Substitutions in a nanobody directed against an isochorismatase-like domain-containing protein

The site on this isochorismatase-like domain-containing protein posed a problem of mixed chemistry. Formed largely from loops and strands, it placed prolines and aliphatic side chains among histidines, acidic residues and exposed backbone, so a binder had to cover nonpolar surface while accommodating the polar groups beside it. All structures and outcomes described here came from computation, and none was measured experimentally.

Target sequence: MSQSGKAFRELTGQKPSTATTSDSTLIIVDAQNEYAEGALKVTNAAETREATAGLLERYRAAKGRVVHVTHSVPEGTPVFTPGTRLAEEFDELKPKDGEKVVQKIHPSAFADTVLHDYLRGSGGQKIVLAGYMAHVCVSTTARDGARLGYDVLIAEDCVGDRDIPGASGAEVTKMVMHELADFFATVVKSTDIK

Starting nanobody (VHH, 126 residues): EVQLVESGGGLVQPGGSLRLSCAASGRTSSLSYMAWYRQAPGKGRELVAGILFGVLPFYADSVKGRFTISRDNAKNTLYLQMNSLRPEDTAVYYCAALGVDTDSPDPGLRSVYMYWGQGTLVTVSS

The two are predicted to dock like this:
Amino acid sequence: MSQSGKAFRELTGQKPSTATTSDSTLIIVDAQNEYAEGALKVTNAAETREATAGLLERYRAAKGRVVHVTHSVPEGTPVFTPGTRLAEEFDELKPKDGEKVVQKIHPSAFADTVLHDYLRGSGGQKIVLAGYMAHVCVSTTARDGARLGYDVLIAEDCVGDRDIPGASGAEVTKMVMHELADFFATVVKSTDIK
Amino acid sequence: EVQLVESGGGLVQPGGSLRLSCAASGRTSSLSYMAWYRQAPGKGRELVAGILFGVLPFYADSVKGRFTISRDNAKNTLYLQMNSLRPEDTAVYYCAALGVDTDSPDPGLRSVYMYWGQGTLVTVSS
């Protein structure tokens, strides 16, 4: 392989990471109905929520650690509108007893939340990210996680985006995964997490 | 520990302009999610303008194109520039901010909280 084609992490000698349902924490970012039914509907909601449900089921079967992150906005805001279905998590991804719930008001799930303290207390260094949107909340969370010293993985088939000016949701997601994999995280398929 | 103080309200003729200010004090670094609400006599409080995700200005349809929200980080001040005012814009205008209550890390407790100012009256009368 040409040296010009290597990821930054490869150039420094870093190998891609791995995760299992036992050695990592699954963090589901903003899997809320706004992204399936609302103004921010992502192009691949059906496929990504199915993959996330499968991954979540495997973490639950292994009694693995799961964190559910939801985005909160002021009352009356036209997206994620509080008190409406749009603010609620996808039915099949809702928290169960023993799973951590974190509310956030910033794109990063770490910013001004208990997430970092919770993860330090649970002893986990590996985090696996799923959810929405790839270029906003997933990307910022991954970059913050890396800055805080976590071993960050992204389940790319559990992440999605919407069409934006100049790019389709698929193009946005693909490019974000390339950017994160270059420096901040290891990108995997959810089925690679055993 | 956050205080929000509005100013700039007053009496103005239809078609006129006012600029509202909201000075924030206390632990203000967590207040990038600020908004303006209004409450007309006998009506409920409604969102007028805000900053979605702490980044993107947005507006109620009734004020879009006439009102502009802005922020001066150096002064910790949120502004609402109101142009082409109409009698139906008459209301008490409130500054609000979404912040995080970090006092209790226990599971199941609310970690997100709304801070409100005292309000400033805007009267648009011919």
């Amino acid at each position: 392989m040409s040296q010009s084609g290597k990821a930054f992490r490869e150039l420094t000698g870093q190998k891609p990471s791995t995760a299992t349902t036992s050695d990592s924490t699954l963090i589901i970012v903003d899997a809320q109905n706004e992204y399936a039914e609302g103004a921010l509907k992502v192009t691949n909601a059906a496929e990504t929520r199915e993959a996330t449900a499968g991954l979540l089921e495997r973490y639950r079967a292994a009694k693995g650690r799961v964190v559910h992150v939801t985005h909160s906005v002021p009352e009356g805001t036209p997206v994620f509108t509080p008190g409406t279905r749009l603010a609620e998590e996808f039915d099949e991804l809702k928290p169960k007893d023993g799973e951590k719930v974190v509310q956030k008001i910033h794109p990063s799930a770490f910013a001004d939340t208990v997430l970092h303290d919770y993860l330090r207390g649970s002893g986990g260094q590996k985090i696996v990210l799923a959810g929405y949107m790839a270029h906003v909340c997933v990307s910022t969370t991954a970059r913050d996680g890396a800055r805080l010293g976590y071993d960050v993985l992204i389940a790319e088939d559990c992440v999605g985006d919407r069409d934006i000016p100049g790019a389709s949701g698929a193009e946005v997601t693909k490019m974000v995964m390339h950017e994160l994999a270059d420096f901040f995280a290891t990108v995997v398929k959810s089925t690679d997490i055993k | 520990e956050v205080q929000l103080v509005e100013s700039g309200g007053g009496l103005v003729q239809p078609g006129g302009s006012l600029r509202l200010s909201c000075a924030a004090s206390g632990r203000t670094s967590s207040l990038s999610y600020m908004a303006w609400y209004r409450q007309a006599p006998g009506k409920g409080r409604e969102l007028v303008a805000g900053i979605l995700f702490g980044v993107l200005p947005f507006y109620a349809d009734s004020v879009k194109g006439r009102f502009t929200i802005s922020r001066d980080n150096a002064k910790n001040t949120l502004y609402l520039q109101m142009n082409s005012l109409r009698p139906e814009d008459t209301a008490v205008y409130y500054c609000a901010a979404l912040g995080v209550d970090t006092d209790s890390p226990d599971p199941g407790l609310r970690s997100v909280y709304m801070y409100w100012g005292q309000g400033t009256l805007v009267t648009v009368s011919s």

Residues were numbered sequentially along each chain rather than by an antibody convention. Each design was made from, and compared with, the parent sequence, meaning the best sequence up to that point.

1. For Y33M in CDR1 with M114D in CDR3, the model indicated impaired binding to the target. In the parent, binder Y33 had lain against target I105 and hydrogen-bonded to its backbone, while binder M114 had rested on target P74. The variant could not be placed reliably, so its contacts were unknown. Methionine lacks the tyrosine hydroxyl, and aspartate would bring a charge beside a nonpolar proline ring; either change could have contributed.

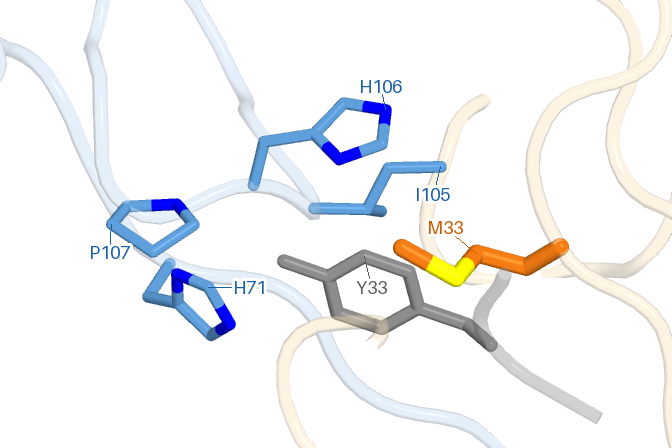
Binder substitution Y33M near target H71, I105, H106 and P107, with the old side chain in gray, the new one in orange and target residues in blue. In every panel, a dashed line is a polar contact in that particular model; a bond that most other predictions lack is treated as absent in the text.

2. Against the parent sequence, F53W in CDR2 with L98P in CDR3 was predicted to bind more weakly. Binder F53 had contacted target H71 and F80, and binder L98 had covered target V73, P74 and I105. No dependable complex was obtained. Proline shortens the side chain's reach and constrains the backbone, which may have disturbed CDR3, but its effect could not be separated from that of the tryptophan.

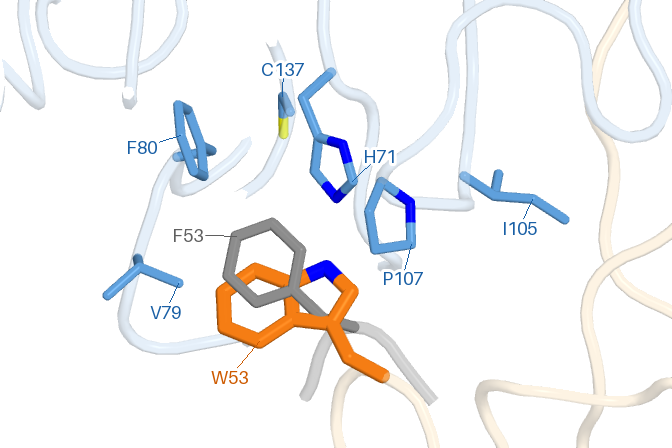
Binder substitution F53W among target H71, V79, F80, I105, P107 and C137.

3. With S30K in CDR1 and F58A in CDR2, binding was expected to decrease relative to the parent sequence. Binder S30 had only grazed target D112, whereas the ring of binder F58 had lain against target T77 and P78. The binding geometry of the variant was uncertain. Alanine presumably gave up that packing, and any attraction between the new lysine and target D112 was evidently too little to compensate.

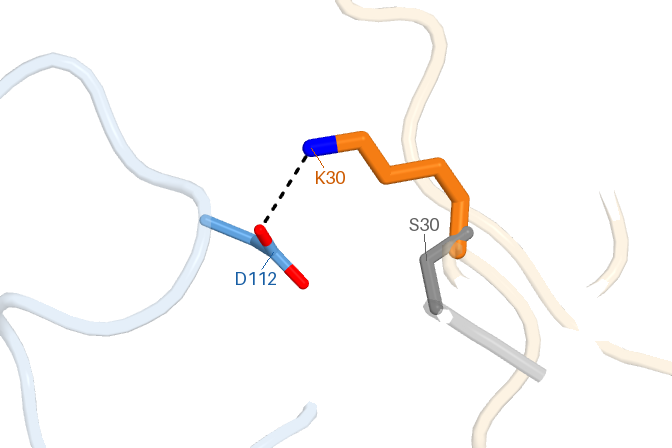
Binder substitution S30K beside target D112.

4. Modelling of F53Q in CDR2 with G99R in CDR3 pointed to impaired binding. Glutamine removed the aromatic ring that had met target H71 and F80, and arginine added a long, charged side chain where binder G99 had just reached target I105. Lost packing and crowding were both plausible, although no trustworthy structure was available to distinguish them.

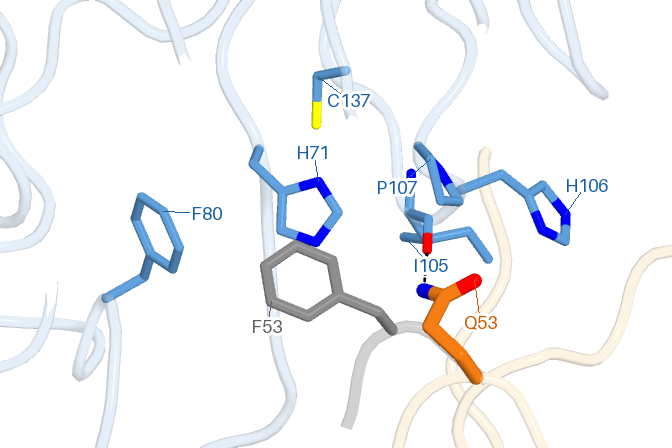
Binder substitution F53Q with target H71, F80 and neighbouring residues.

5. Compared with the parent sequence, F58L with G99A was predicted to be about equivalent. Binder L58 kept the contact with target P78 but not that with T77, and binder A99, like the glycine, only brushed target I105. Elsewhere, binder T102 gained packing against target T113. These modest nonpolar changes appeared to be tolerated together, and the starting sequence remained the parent.

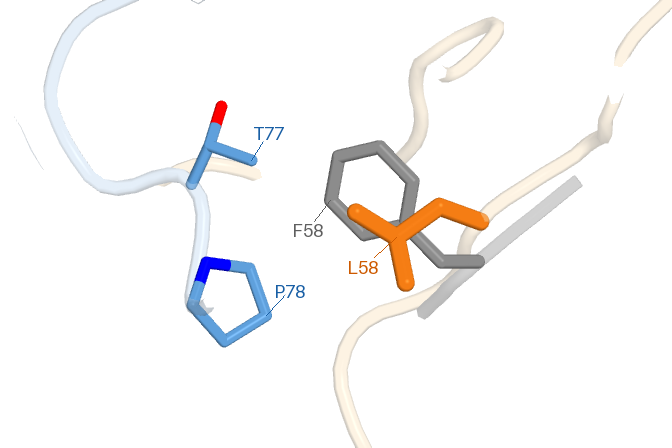
Binder substitution F58L beside target T77 and P78.

6. Once Y33S in CDR1 and L109Q in CDR3 were introduced, binding was expected to increase. Binder S33 still lay against target I105 but lacked the tyrosine's hydrogen bond to its backbone, and neither residue at binder position 109 touched the target consistently. Binder L98 gained contact with target S72, while binder L47 and V100 lost theirs with target G76 and D112, respectively. These contacts did not readily explain the gain, although a smaller residue at position 33 might have let the loops settle differently. Both substitutions were carried forward.

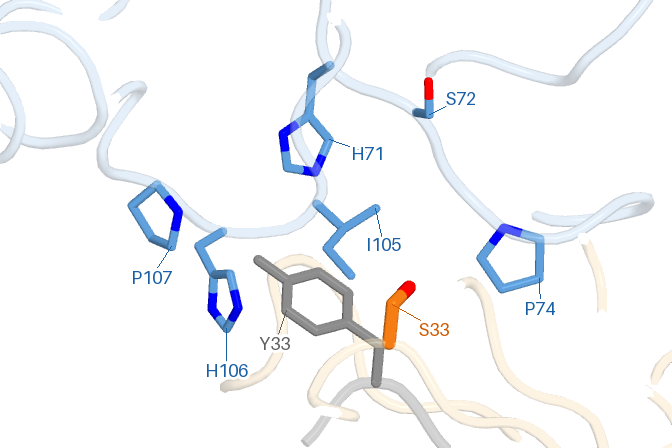
Binder substitution Y33S near target H71, S72, P74, I105, H106 and P107.

7. For F53W with F58I, both in CDR2, the model indicated improved binding. In the current parent, binder F53 had contacted target H71, F80, P107 and C137; W53 concentrated on H71, both packing against it and hydrogen-bonding to it. Binder I58 retained only marginal contact with target T77 and P78. Binder L52 shifted from target V79 to P74 and T77, and binder L98 lost target S72. The indole NH, a donor that phenylalanine lacks, may have suited the histidine, which would also suggest that proline was the liability in design 2. This design became the parent sequence.

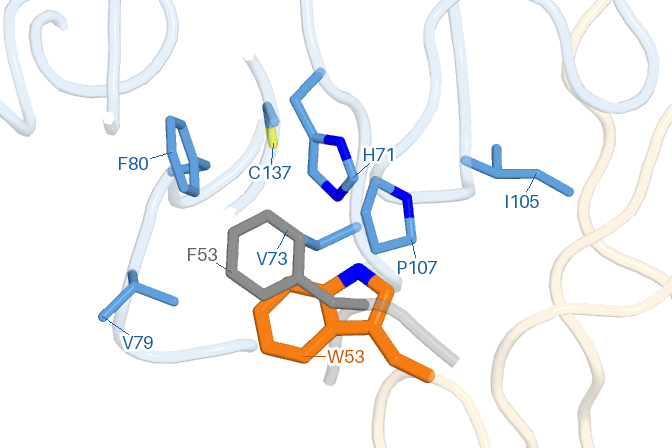
Binder substitution F53W with target H71, V73, F80 and surrounding residues.

8. Relative to the new parent, L98I with M114K in CDR3 was predicted to bind far more weakly. Binder L98 had covered target V73, P74 and I105, with binder M114 also resting on P74. The variant had no reliable placement. A lysine charge next to this nonpolar patch, or the branching of isoleucine close to the backbone, could have spoiled the fit.

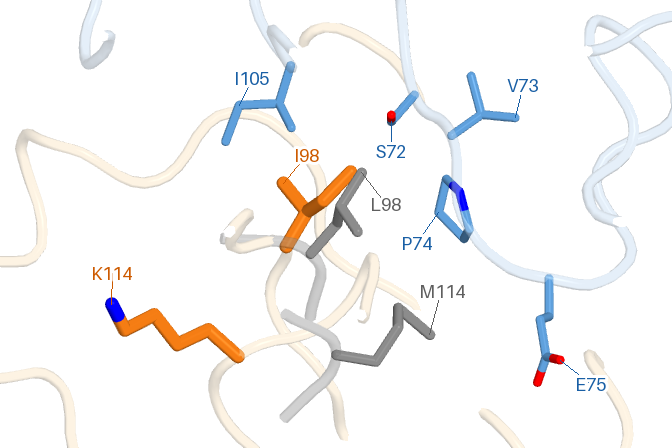
Binder substitutions L98I and M114K near target S72, V73, P74, E75 and I105.

9. With S32D in CDR1 and Q109R in CDR3, binding was expected to fall below that of the parent sequence. Binder S32 had packed against target I105 and hydrogen-bonded to its backbone. D32 contacted target I105 and H106 but lost the bond, perhaps because a carboxylate cannot donate one as a hydroxyl can. Binder position 109 stayed peripheral: glutamine had skimmed target K100, V101 and V114, and arginine skimmed only V114.

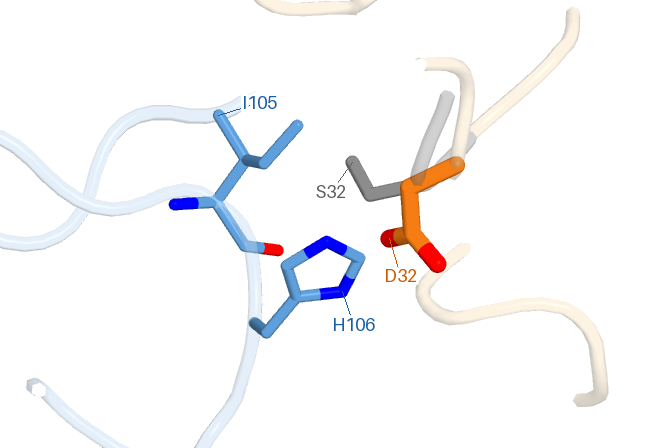
Binder substitution S32D beside target I105 and H106.

10. Modelling of S32N with L98I indicated impaired binding. Binder N32 lay against target I105 and H106, exchanging the serine's bond to the I105 backbone for a hydrogen bond to H106. Binder I98 kept the leucine's contacts with target V73, P74 and I105 and added S72. Broader contact therefore did not ensure a better prediction. The loss of the backbone bond, shared with design 9, was one possible cause, and the isoleucine, shared with design 8, was another.

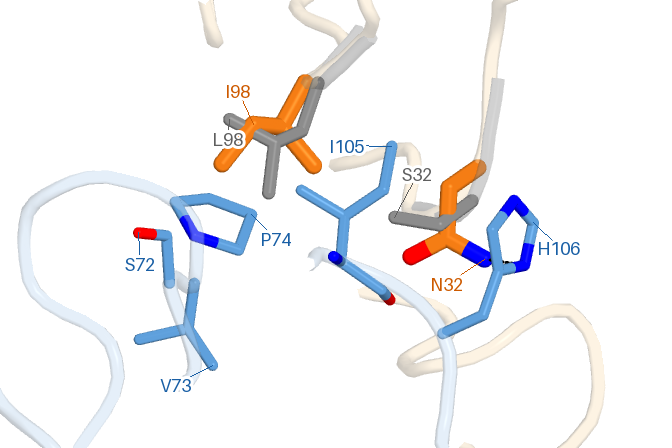
Binder substitutions L98I and S32N with target S72, V73, P74, I105 and H106.

11. Against the parent sequence, L98Y with M114W was computed to bind much more weakly. Binder Y98 added target S72 to the leucine's contacts and hydrogen-bonded to the backbone of target V73, while binder W114 extended from target P74 to E75. Binder L47 regained target G76, and binder V112 lost target S72. The contacts did not account for so large a decline. Crowding of bulky rings around target P74, or the cost of burying a hydroxyl, remained conjectures.

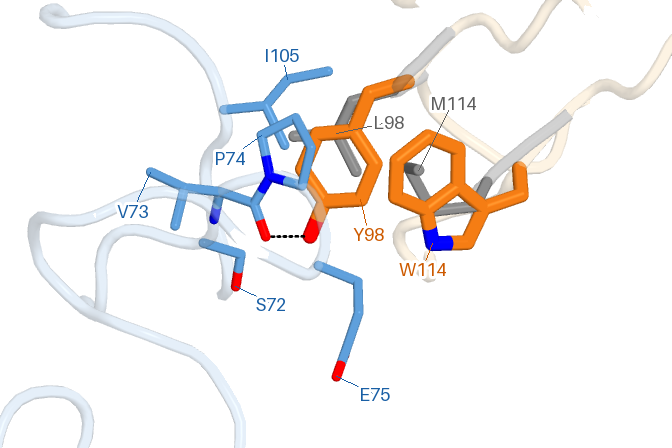
Binder substitutions L98Y and M114W near target S72, V73, P74, E75 and I105.

12. Once L52Q in CDR2 and G99P in CDR3 were introduced, binding was expected to decrease sharply. Binder L52 had lain against target P74 and T77, and binder G99 had made glancing contact with target I105. The variant's own arrangement could not be established. Glutamine would put a polar amide at a largely nonpolar contact, and proline might have excluded a loop conformation open to glycine and to the alanine of design 5.

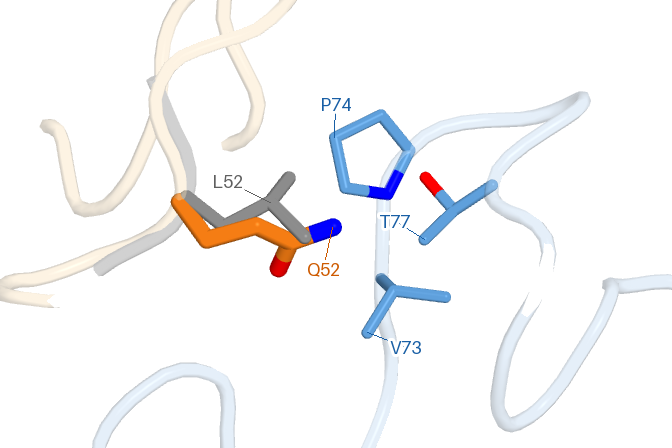
Binder substitution L52Q, with the variant laid onto the parent's pose, near target V73, P74 and T77.

13. For L98F with V112P, both in CDR3, the model indicated improved binding. Binder F98 covered target S72 as well as V73, P74 and I105, and binder P112 kept the valine's contacts with target S72, Q103 and I105. Binder S30 gained a backbone hydrogen bond to target H106 and binder L47 met target G76, whereas binder S33 and L52 lost packing against target P74 and T77, respectively. Phenylalanine may have filled the patch without the hydroxyl or the neighbouring tryptophan of design 11, and proline may have stiffened the loop, but neither effect was isolated. Both substitutions entered the parent sequence.

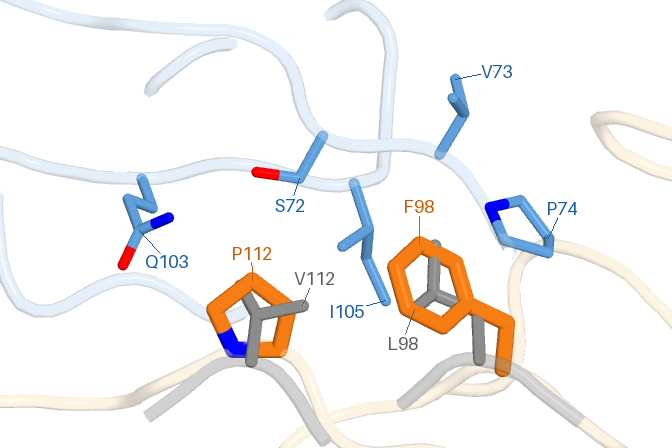
Binder substitutions L98F and V112P with target S72, V73, P74, Q103 and I105.

14. Compared with that parent, S33W with P112Q was predicted to bind far more weakly. Binder S33 had only brushed target P74, while binder P112 had sat against target S72, Q103 and I105. No convincing complex emerged. Tryptophan may have been too large for the space around position 33, and glutamine replaced a compact ring with a flexible polar chain.

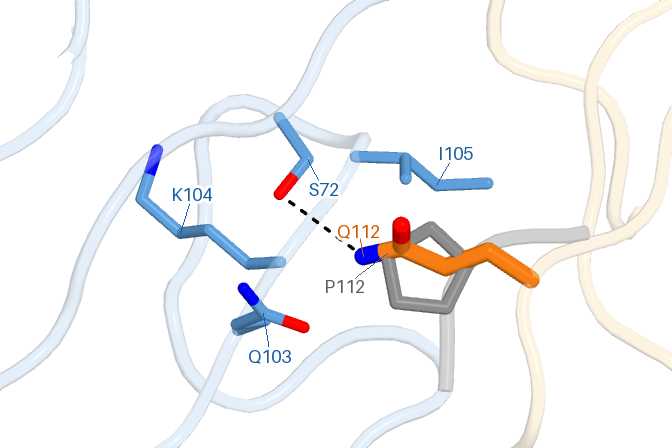
Binder substitution P112Q near target S72, Q103, K104 and I105.

15. With F98P and R110N in CDR3, binding was expected to drop far below that of the parent sequence. Binder F98 had spanned target S72, V73, P74 and I105. Binder R110 had lain along target D112 and T113 and hydrogen-bonded to the T113 backbone. The variant could not be positioned with confidence, but both new side chains were probably too short to preserve these contacts.

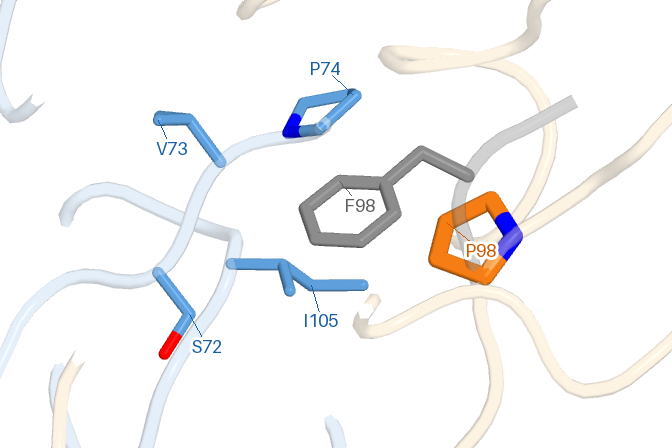
Binder substitution F98P near target S72, V73, P74 and I105.

The best sequence overall was design 13, which carried Y33S, F53W, F58I, L98F, L109Q and V112P. It was predicted to bind far better than the starting nanobody, and its interface was modelled with confidence.

Final sequence: EVQLVESGGGLVQPGGSLRLSCAASGRTSSLSSMAWYRQAPGKGRELVAGILWGVLPIYADSVKGRFTISRDNAKNTLYLQMNSLRPEDTAVYYCAAFGVDTDSPDPGQRSPYMYWGQGTLVTVSS

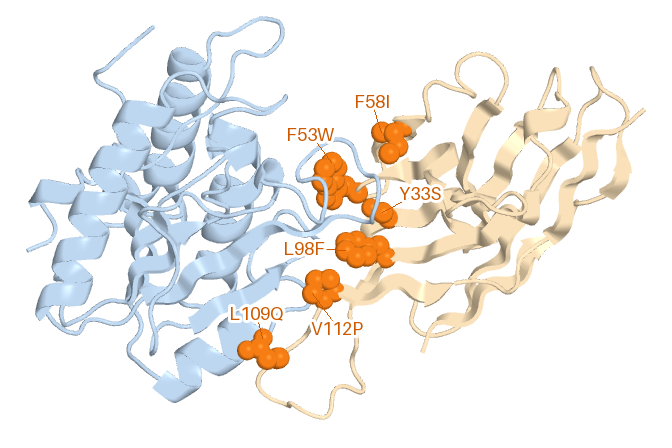
The whole final complex, with the target in pale blue, the binder in pale orange and the side chains that differ from the start as orange spheres.

Taken together, the predictions favored nonpolar coverage of target S72, V73, P74 and I105. In the binder, this came from an aromatic ring without a hydroxyl at position 98, a compact residue at 112 and uncharged, nonaromatic side chains at 52, 100 and 114. Polar contacts surrounded this patch. Binder S32 bonded to the backbone of target I105, binder W53 to target H71 and binder R110 to the backbone of target T113, while the backbones of binder S30 and G108 bonded to target H106 and K100. From the binder framework, Y37 and R45 engaged target E75 through a hydrogen bond to its backbone and a salt bridge, and L47 rested on target G76.

The predictions also favored serine at binder positions 32 and 33 and an aromatic hydrogen-bond donor at 53, and they tolerated leucine or isoleucine at 58. They disfavored designs with proline, isoleucine or tyrosine at 98, proline or arginine at 99, a charge or tryptophan at 114, or glutamine at the packing positions 52, 53 and 112. Because every design changed two residues at once, these preferences for individual positions remained inferences.